Designing a minibinder against ribosomal silencing factor RsfS

This site on the bacterial ribosomal silencing factor RsfS poses a mixed chemical problem. Aromatic and aliphatic side chains sit among acidic ones, so a binder has to cover greasy surface while leaving nearby carboxylates either solvated or paired.

Target sequence: MVKLPKKSPQQTDHEDDDPSMDEILQLIHQTIDMRKGERPLVIDVSEQVDYVDYIVIANGLTALHNRAIMDYVIEEMARYDIMPDGLNGYENGEWILADFGVLTVHIFTPALREFYRLEDLWAAGREVEMN

Starting binder: QSKIDELKEAVKLLKKILNMNFYFIVEKSDDDDDEYSIKIYFDDDDDDDDDDNAIYLILSNGKLKQSSSSSASPSDSTIKAFFIYAEVIFNAIQ

Co-folded model of the target and the binder:
Amino acid sequence: MVKLPKKSPQQTDHEDDDPSMDEILQLIHQTIDMRKGERPLVIDVSEQVDYVDYIVIANGLTALHNRAIMDYVIEEMARYDIMPDGLNGYENGEWILADFGVLTVHIFTPALREFYRLEDLWAAGREVEMN
Amino acid sequence: QSKIDELKEAVKLLKKILNMNFYFIVEKSDDDDDEYSIKIYFDDDDDDDDDDNAIYLILSNGKLKQSSSSSASPSDSTIKAFFIYAEVIFNAIQ
């Protein structure tokens, strides 16, 4: 469950350890990196577009690899009861989009990443430094 | 060669990536050289004039925006994903 019905005595469906946005972004970045996703990039686009605050971009090597990377991302997020609102392009695998509401995760094949240059589209955004 | 042909190819790519079943119409605006309308229909009934399952897009001066929406569109998450993919693709062909 990703949404609270009402705030009563400052309790949420998440325990007392709700992750911050920075922790969520680090978790996603780390998961992609550990599963051999390439060139993971996190961009703060909250001042450029209305539909999302953060965009995470990476590429795997193949459609099959992309699906595996996204599976792990979804699994790690599920441990914090964060489920995607939508999972798109998964069957095709060449460009998978997981929509978590305030952030989206894009996993491309290398060819599609080079062609669409997603980083250039949101060049006015701020790259978020990951450790 | 024309901008309309480029837009048609972009919409075909969306259909492939999303594995979606829809048809579409791309038209140039009569009153603006840089304005195009793109109508996307998700209804698989062949003679149904049910317009409440469609997305209407306007591409104007390189900016993509939704012109109108039907009352029975696909899920909100599907529509959001469609716009995200479309924004990236249409920007790349400009």
């Amino acid at each position: 469950m990703v949404k609270l019905p009402k705030k009563s005595p400052q309790q949420t469906d998440h325990e007392d350890d709700d992750p911050s946005m920075d922790e969520i972004l680090q978790l996603i970045h780390q998961t992609i990196d550990m599963r051999k996703g390439e060139r993971p990039l996190v961009i703060d686009v909250s001042e450029q577009v209305d539909y999302v605050d953060y965009i995470v971009i990476a590429n795997g090597l193949t459609a099959l690899h992309n699906r595996a990377i996204m599976d792990y991302v979804i699994e790690e997020m599920a441990r914090y009861d964060i489920m995607p609102d939508g999972l798109n392009g998964y069957e095709n695998g060449e460009w998978i989009l997981a929509d978590f509401g305030v952030l989206t995760v894009h996993i491309f094949t290398p060819a599609l990443r080079e062609f669409y240059r997603l980083e250039d589209l949101w060049a006015a955004g701020r790259e978020v430094e990951m450790n | 060669q024309s901008k309309i042909d480029e837009l048609k190819e972009a919409v075909k790519l969306l259909k492939k990536i999303l594995n979606m079943n829809f048809y579409f119409i791309v038209e140039k605006s009569d009153d603006d050289d840089d304005e195009y309308s793109i109508k996307i229909y998700f209804d698989d009934d062949d003679d149904d004039d049910d317009d409440d399952n469609a997305i209407y897009l306007i591409l104007s001066n390189g900016k993509l925006k939704q012109s109108s929406s039907s009352s029975a569109s696909p899920s909100d998450s599907t529509i959001k994903a469609f716009f995200i993919y479309a924004e990236v693709i249409f920007n790349a062909i400009q």

All structures and binding effects here are inferred by computation, and none has been measured. Each mutant is made from the baseline, meaning the best design so far, and its changes carry forward only if it outperforms that baseline.

1. Changing Leu13 to Lys, in the binder's first helix, underperforms in silico. Leucine rests against target Tyr116, whereas lysine lies against Phe115, and binder Ala81 and Tyr85 lose touch with target Asn88. New packing elsewhere apparently fails to compensate.

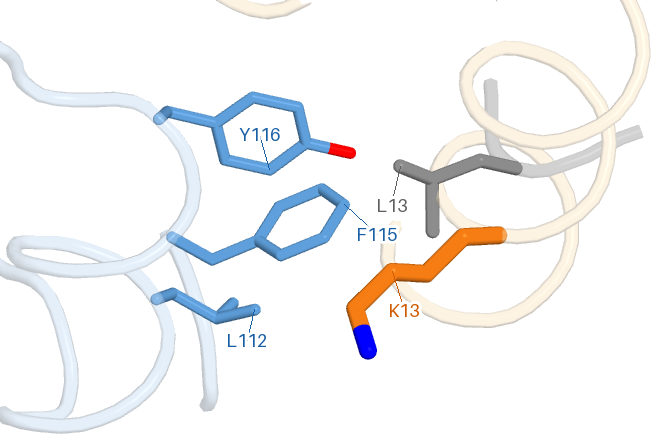
Leu13 to Lys near target Leu112, Phe115 and Tyr116, with the old side chain gray, the new one orange and target residues blue. Dashes in these pictures mark polar contacts in a single prediction; only those that persist from model to model count as bonds in the text.

2. Ile84 to Phe, in the second helix, also underperforms. Isoleucine sits against target Tyr51 and Leu97, but the mutant cannot be placed reliably. The rigid ring may be too bulky for this spot.

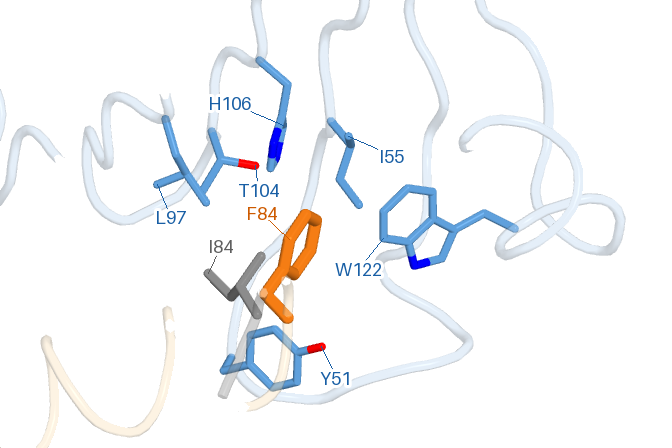
Ile84 to Phe among target Tyr51, Leu97, His106 and Trp122.

3. Together, Leu13 to Met, Lys80 to Gln and Ile89 to Leu underperform by a wide margin, with no dependable binding mode predicted. Glutamine cannot reproduce Lys80's salt bridge to target Asp99. That is a plausible cause, though the other changes alter residues that touched target Tyr116.

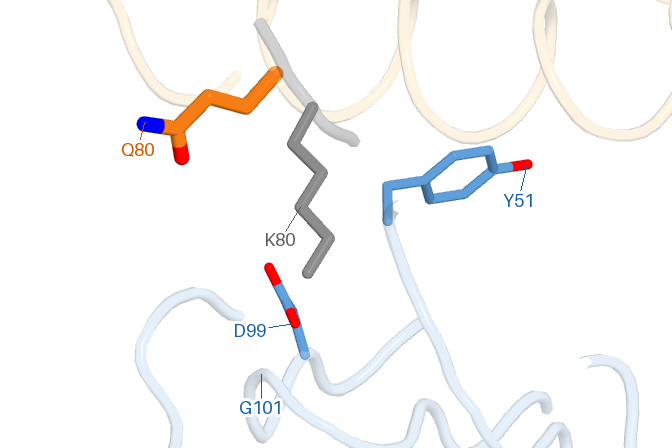
Lys80 to Gln beside target Tyr51, Asp99 and Gly101.

4. Ser77 to Ala with Glu87 to Trp strongly underperforms. In the baseline, these second-helix residues touch target Asp85 and hydrogen-bond to Tyr51, respectively. The mutant's placement is uncertain, so lost polar groups and added bulk are only possible explanations.

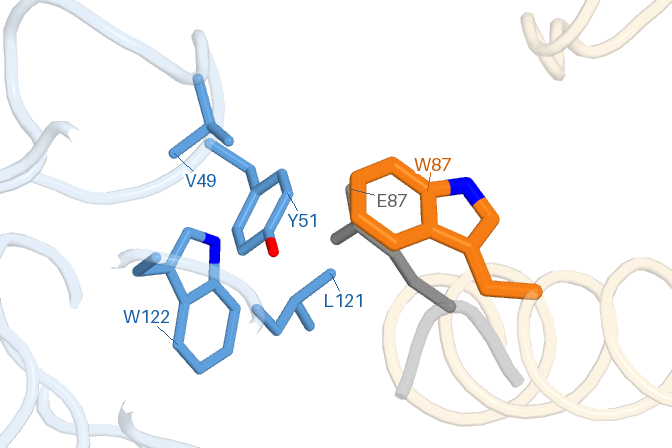
Glu87 to Trp, overlaid on the baseline pose, near target Val49, Tyr51, Leu121 and Trp122.

5. The mutant carrying Leu13 to Glu, Leu14 to Ile and Ala92 to Leu outperforms in silico and becomes the baseline. Glu13 hydrogen-bonds to target Tyr116, where leucine only packed, and Ile14 makes no consistent contact. Leu92, on the second helix, covers target Phe115 as well as the Tyr116 that alanine touched. Both the hydrogen bond and the extra burial could help, but neither is isolated.

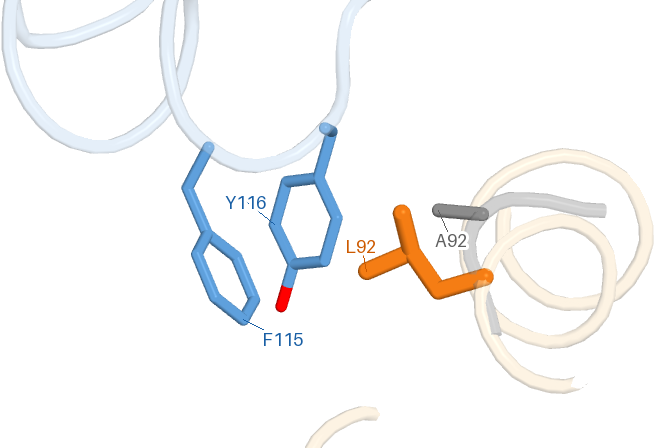
Ala92 to Leu beside target Phe115 and Tyr116.

6. Gln66 to Lys, in the fourth strand, plus Ser73 to Gly, in a loop, outperforms the baseline, and both are kept. Neither position steadily engages the target before or after, so contacts do not explain the gain.

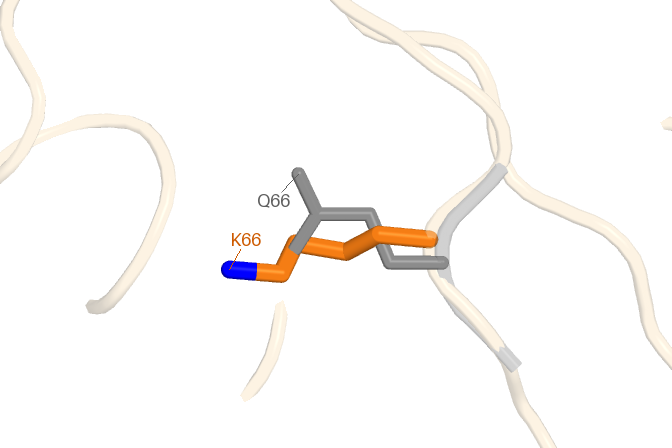
Gln66 to Lys, with no target residue near enough to draw.

7. Combining Ile17 to Met, Ile84 to Asp and Glu87 to Asn underperforms heavily. Met17 preserves the contact with target Trp95, but Asn87 gives up the hydrogen bond to target Tyr51. Asp84 brings a carboxylate against target Leu97 and close to Asp99, where desolvation and repulsion probably contribute to the loss.

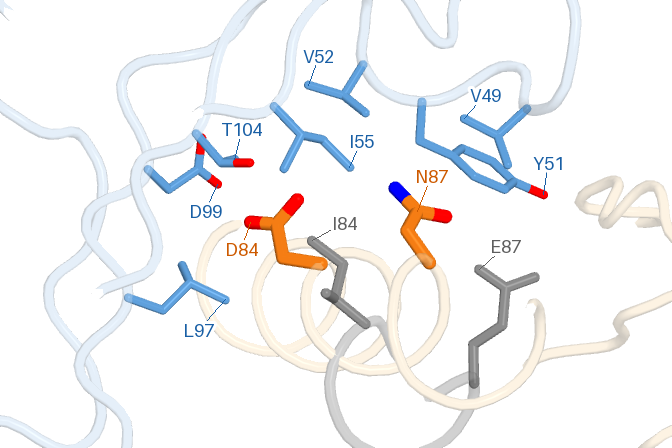
Ile84 to Asp and Glu87 to Asn near target Tyr51, Leu97, Asp99 and Thr104.

8. Glu13 to Asp, on its own, greatly underperforms in silico. The charge is unchanged, but aspartate is a methylene shorter and only grazes target Tyr116, losing the hydrogen bond. Binder Ser77 also loses its bond to the backbone of target Asp85. Reach seems to matter at position 13 in this pose.

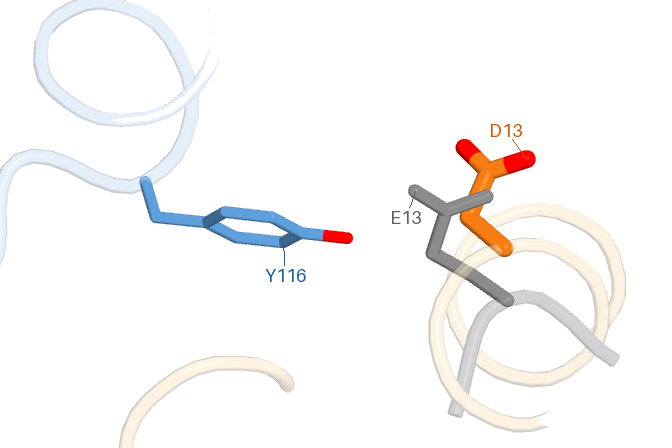
Glu13 to Asp beside target Tyr116.

9. With Leu18 to Val and Ala81 to Val, the design underperforms. Val18 no longer reaches target Asn88, while Val81 keeps its contact there and adds target Leu97. Binder Glu13, Asn19 and Ser77 lose hydrogen bonds, suggesting that the redistributed bulk disturbs how the helices sit.

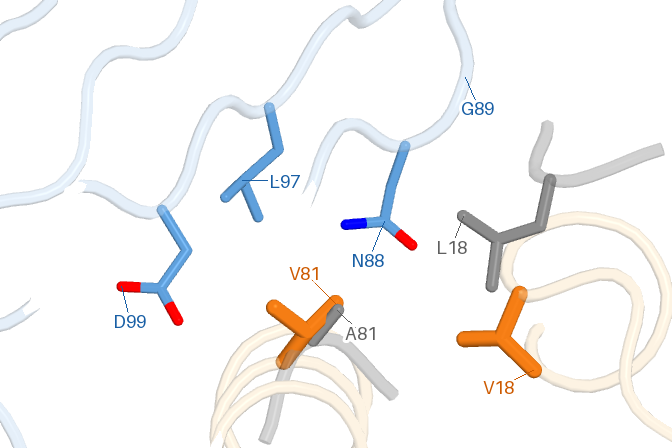
Ala81 to Val and Leu18 to Val near target Asn88, Gly89, Leu97 and Asp99.

10. Ile17 to Val, in the first helix, underperforms the baseline. Both side chains lean on target Trp95, so the contacts give no clear reason. Valine may simply bury less of the indole.

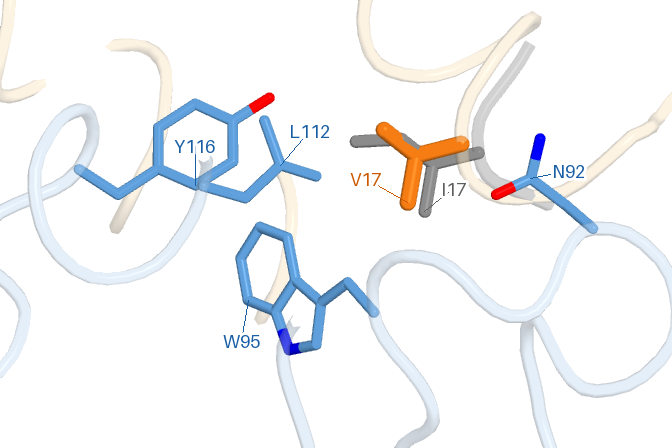
Ile17 to Val near target Asn92, Trp95, Leu112 and Tyr116.

11. Tyr85 to Ile, in the second helix, outperforms in silico and is carried forward. Tyrosine lay against target Asn88, Trp95 and Leu97 and hydrogen-bonded to their backbone, whereas isoleucine merely brushes Trp95. The binder shifts, bringing its Ala10, Ile14 and Ile17 against target Phe115, Tyr116 and Asn92, respectively, although its Glu13, Asn19 and Ser77 give up earlier hydrogen bonds. The well-connected tyrosine may have been holding the binder away from a better overall fit.

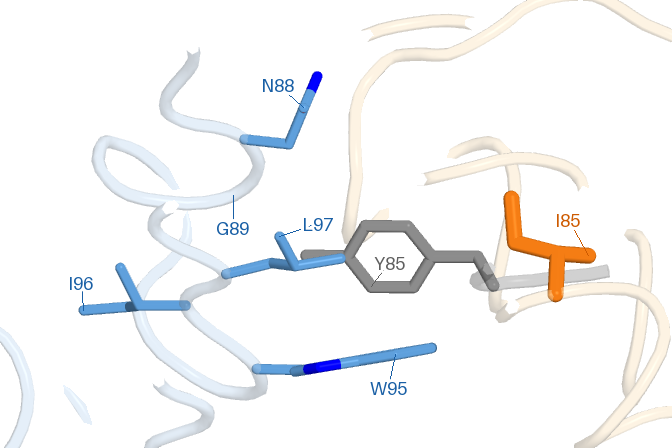
Tyr85 to Ile beside target Asn88, Trp95 and Leu97.

12. Pairing Ile17 to Asp with Ser77 to Glu markedly underperforms the new baseline. Asp17 gains a hydrogen bond to target Tyr116, but abandons Trp95 and sits near the like-charged Glu94. Glu77 still touches target Asp85 but lacks serine's hydrogen bonds to Gly86 and Asp99. Adding acid to an already acidic neighborhood is a likely penalty.

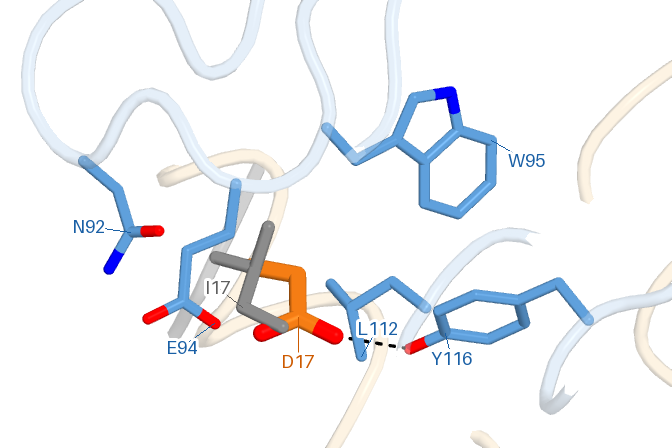
Ile17 to Asp near target Glu94, Trp95, Leu112 and Tyr116.

13. Phe83 to Arg and Phe90 to Tyr, both in the second helix, together underperform. They retain their respective contacts with target Tyr51 and Leu121, and the arginine adds a salt bridge to target Asp50. However, binder Ser67 and Leu64 release target Asp50 and Val49, so the bridge may cost more than it brings.

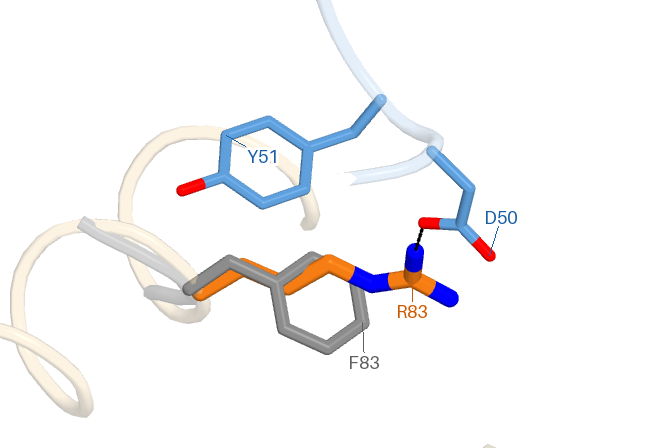
Phe83 to Arg beside target Asp50 and Tyr51.

14. A mutant with Ile17 to Val, Ser60 to Lys and Phe90 to Ile underperforms by a large margin. Val17 trades target Asn92 for Leu112, Ile90 loses phenylalanine's contact with target Leu121, and position 60 has no steady partner either way. Thinner packing from both helices is a reasonable guess.

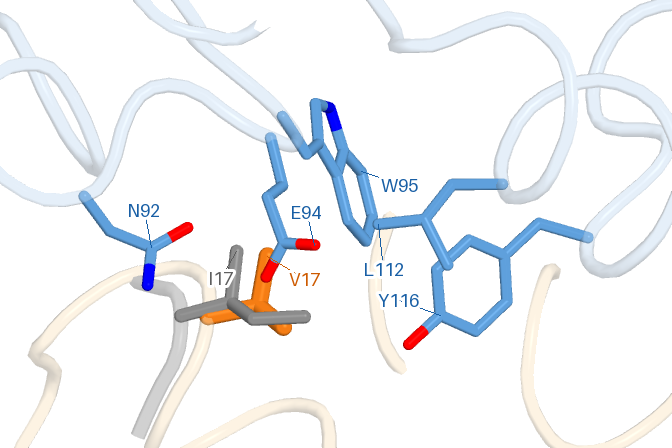
Ile17 to Val among target Asn92, Glu94, Trp95 and Leu112.

15. Gly62 to Met, in a binder loop, severely underperforms in silico. Glycine just skims target Leu121 and Trp122, and no trustworthy pose emerges with methionine. There may be no room for a side chain, or the loop may need glycine's backbone freedom.

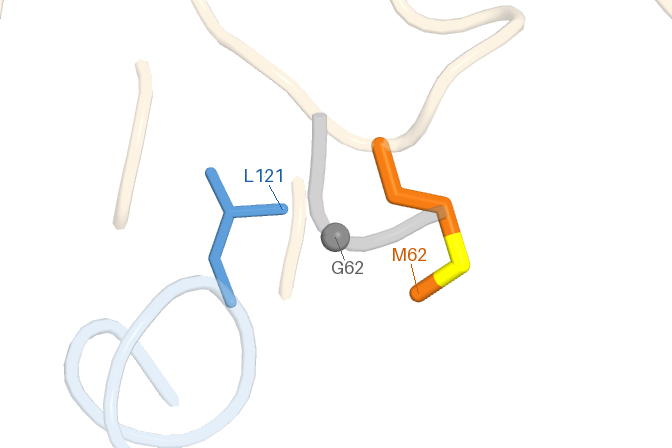
Gly62 to Met, overlaid on the baseline pose, near target Leu121.

16. Changing Ala10 to Glu in the first helix strongly underperforms. Either residue touches target Phe115, but binder Leu64 and Ser67 come away from target Val49 and Asp50. A larger, charged group against the aromatic ring may unsettle the binder's seating.

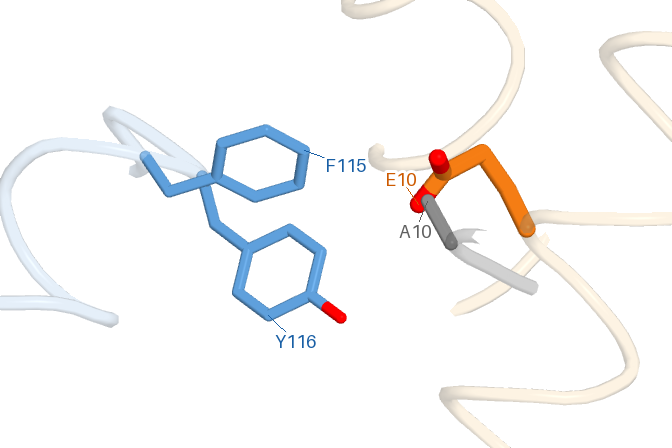
Ala10 to Glu beside target Phe115 and Tyr116.

17. Lys8 to Glu, Ile17 to Val and Asn61 to Asp underperform greatly as a set. Val17 keeps target Trp95 and gains Leu112, but leaves Asn92 and Glu94. Positions 8 and 61 make no lasting contact before or after, though their added negative charge could repel this acidic target from a distance.

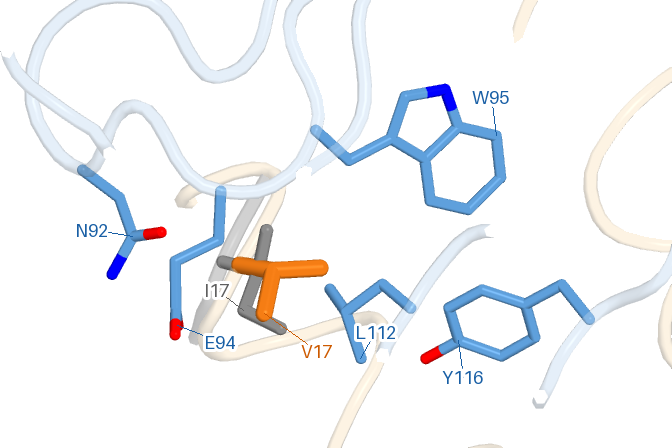
Ile17 to Val near target Asn92, Glu94, Trp95 and Leu112.

18. With Ser77 to Asn, Ile84 to Thr and Asn91 to Asp, the mutant heavily underperforms in silico. Asn77 hydrogen-bonds to target Asp85 instead of Gly86 and Asp99. Thr84 forfeits isoleucine's packing against target Trp95, Leu97, His106 and Leu118, and Asp91 loses the bonds to the backbone of target Tyr116 and Arg117. Any of these could contribute.

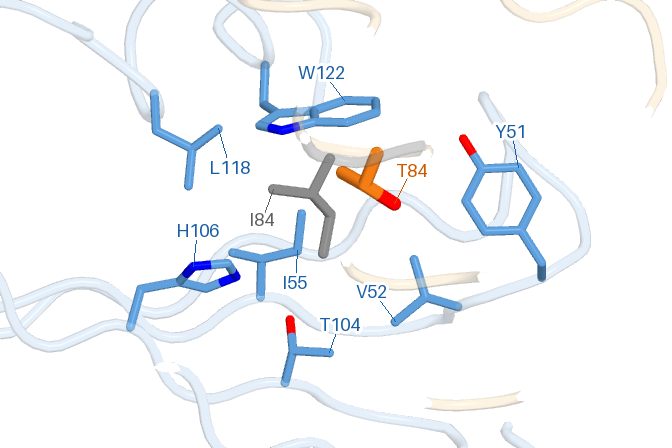
Ile84 to Thr near target Tyr51, His106, Leu118 and Trp122.

The best design is mutant 11, which far outperforms the start in silico and has a confidently predicted interface. It carries Leu13 to Glu, Leu14 to Ile, Gln66 to Lys, Ser73 to Gly, Tyr85 to Ile and Ala92 to Leu.

Final binder: QSKIDELKEAVKEIKKILNMNFYFIVEKSDDDDDEYSIKIYFDDDDDDDDDDNAIYLILSNGKLKKSSSSSAGPSDSTIKAFFIIAEVIFNLIQ

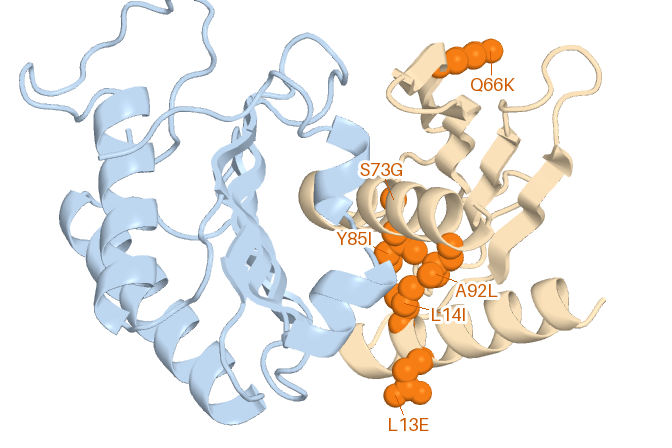
The final complex, with the target pale blue, the binder pale orange and side chains that differ from the start as orange spheres.

The predictions favor an interface carried by the binder's second helix. Its center is a medium-sized aliphatic residue, Ile84, against target Trp95, Leu97, His106 and Leu118. Hydrophobic Phe83, Val88, Phe90 and Leu92 cover target Tyr51, Tyr116, Leu121 and Phe115, respectively, and isoleucine is preferred to tyrosine at position 85. Among the binder's polar residues, small Ser77 and cationic Lys80 pair with target Asp99, Glu87 accepts hydrogen bonds from target Tyr51 and Trp122, and Asn91 bonds to the target backbone.

On the first helix, the predictions favor alanine over glutamate at 10, glutamate over aspartate at 13 (tested before the pose shift), and full-sized aliphatic residues at 17 and 18 over target Trp95. They argue against an aromatic ring at 84, bulk in place of Gly62 and, on evidence from combined changes, new acids near target Glu94 and Asp99.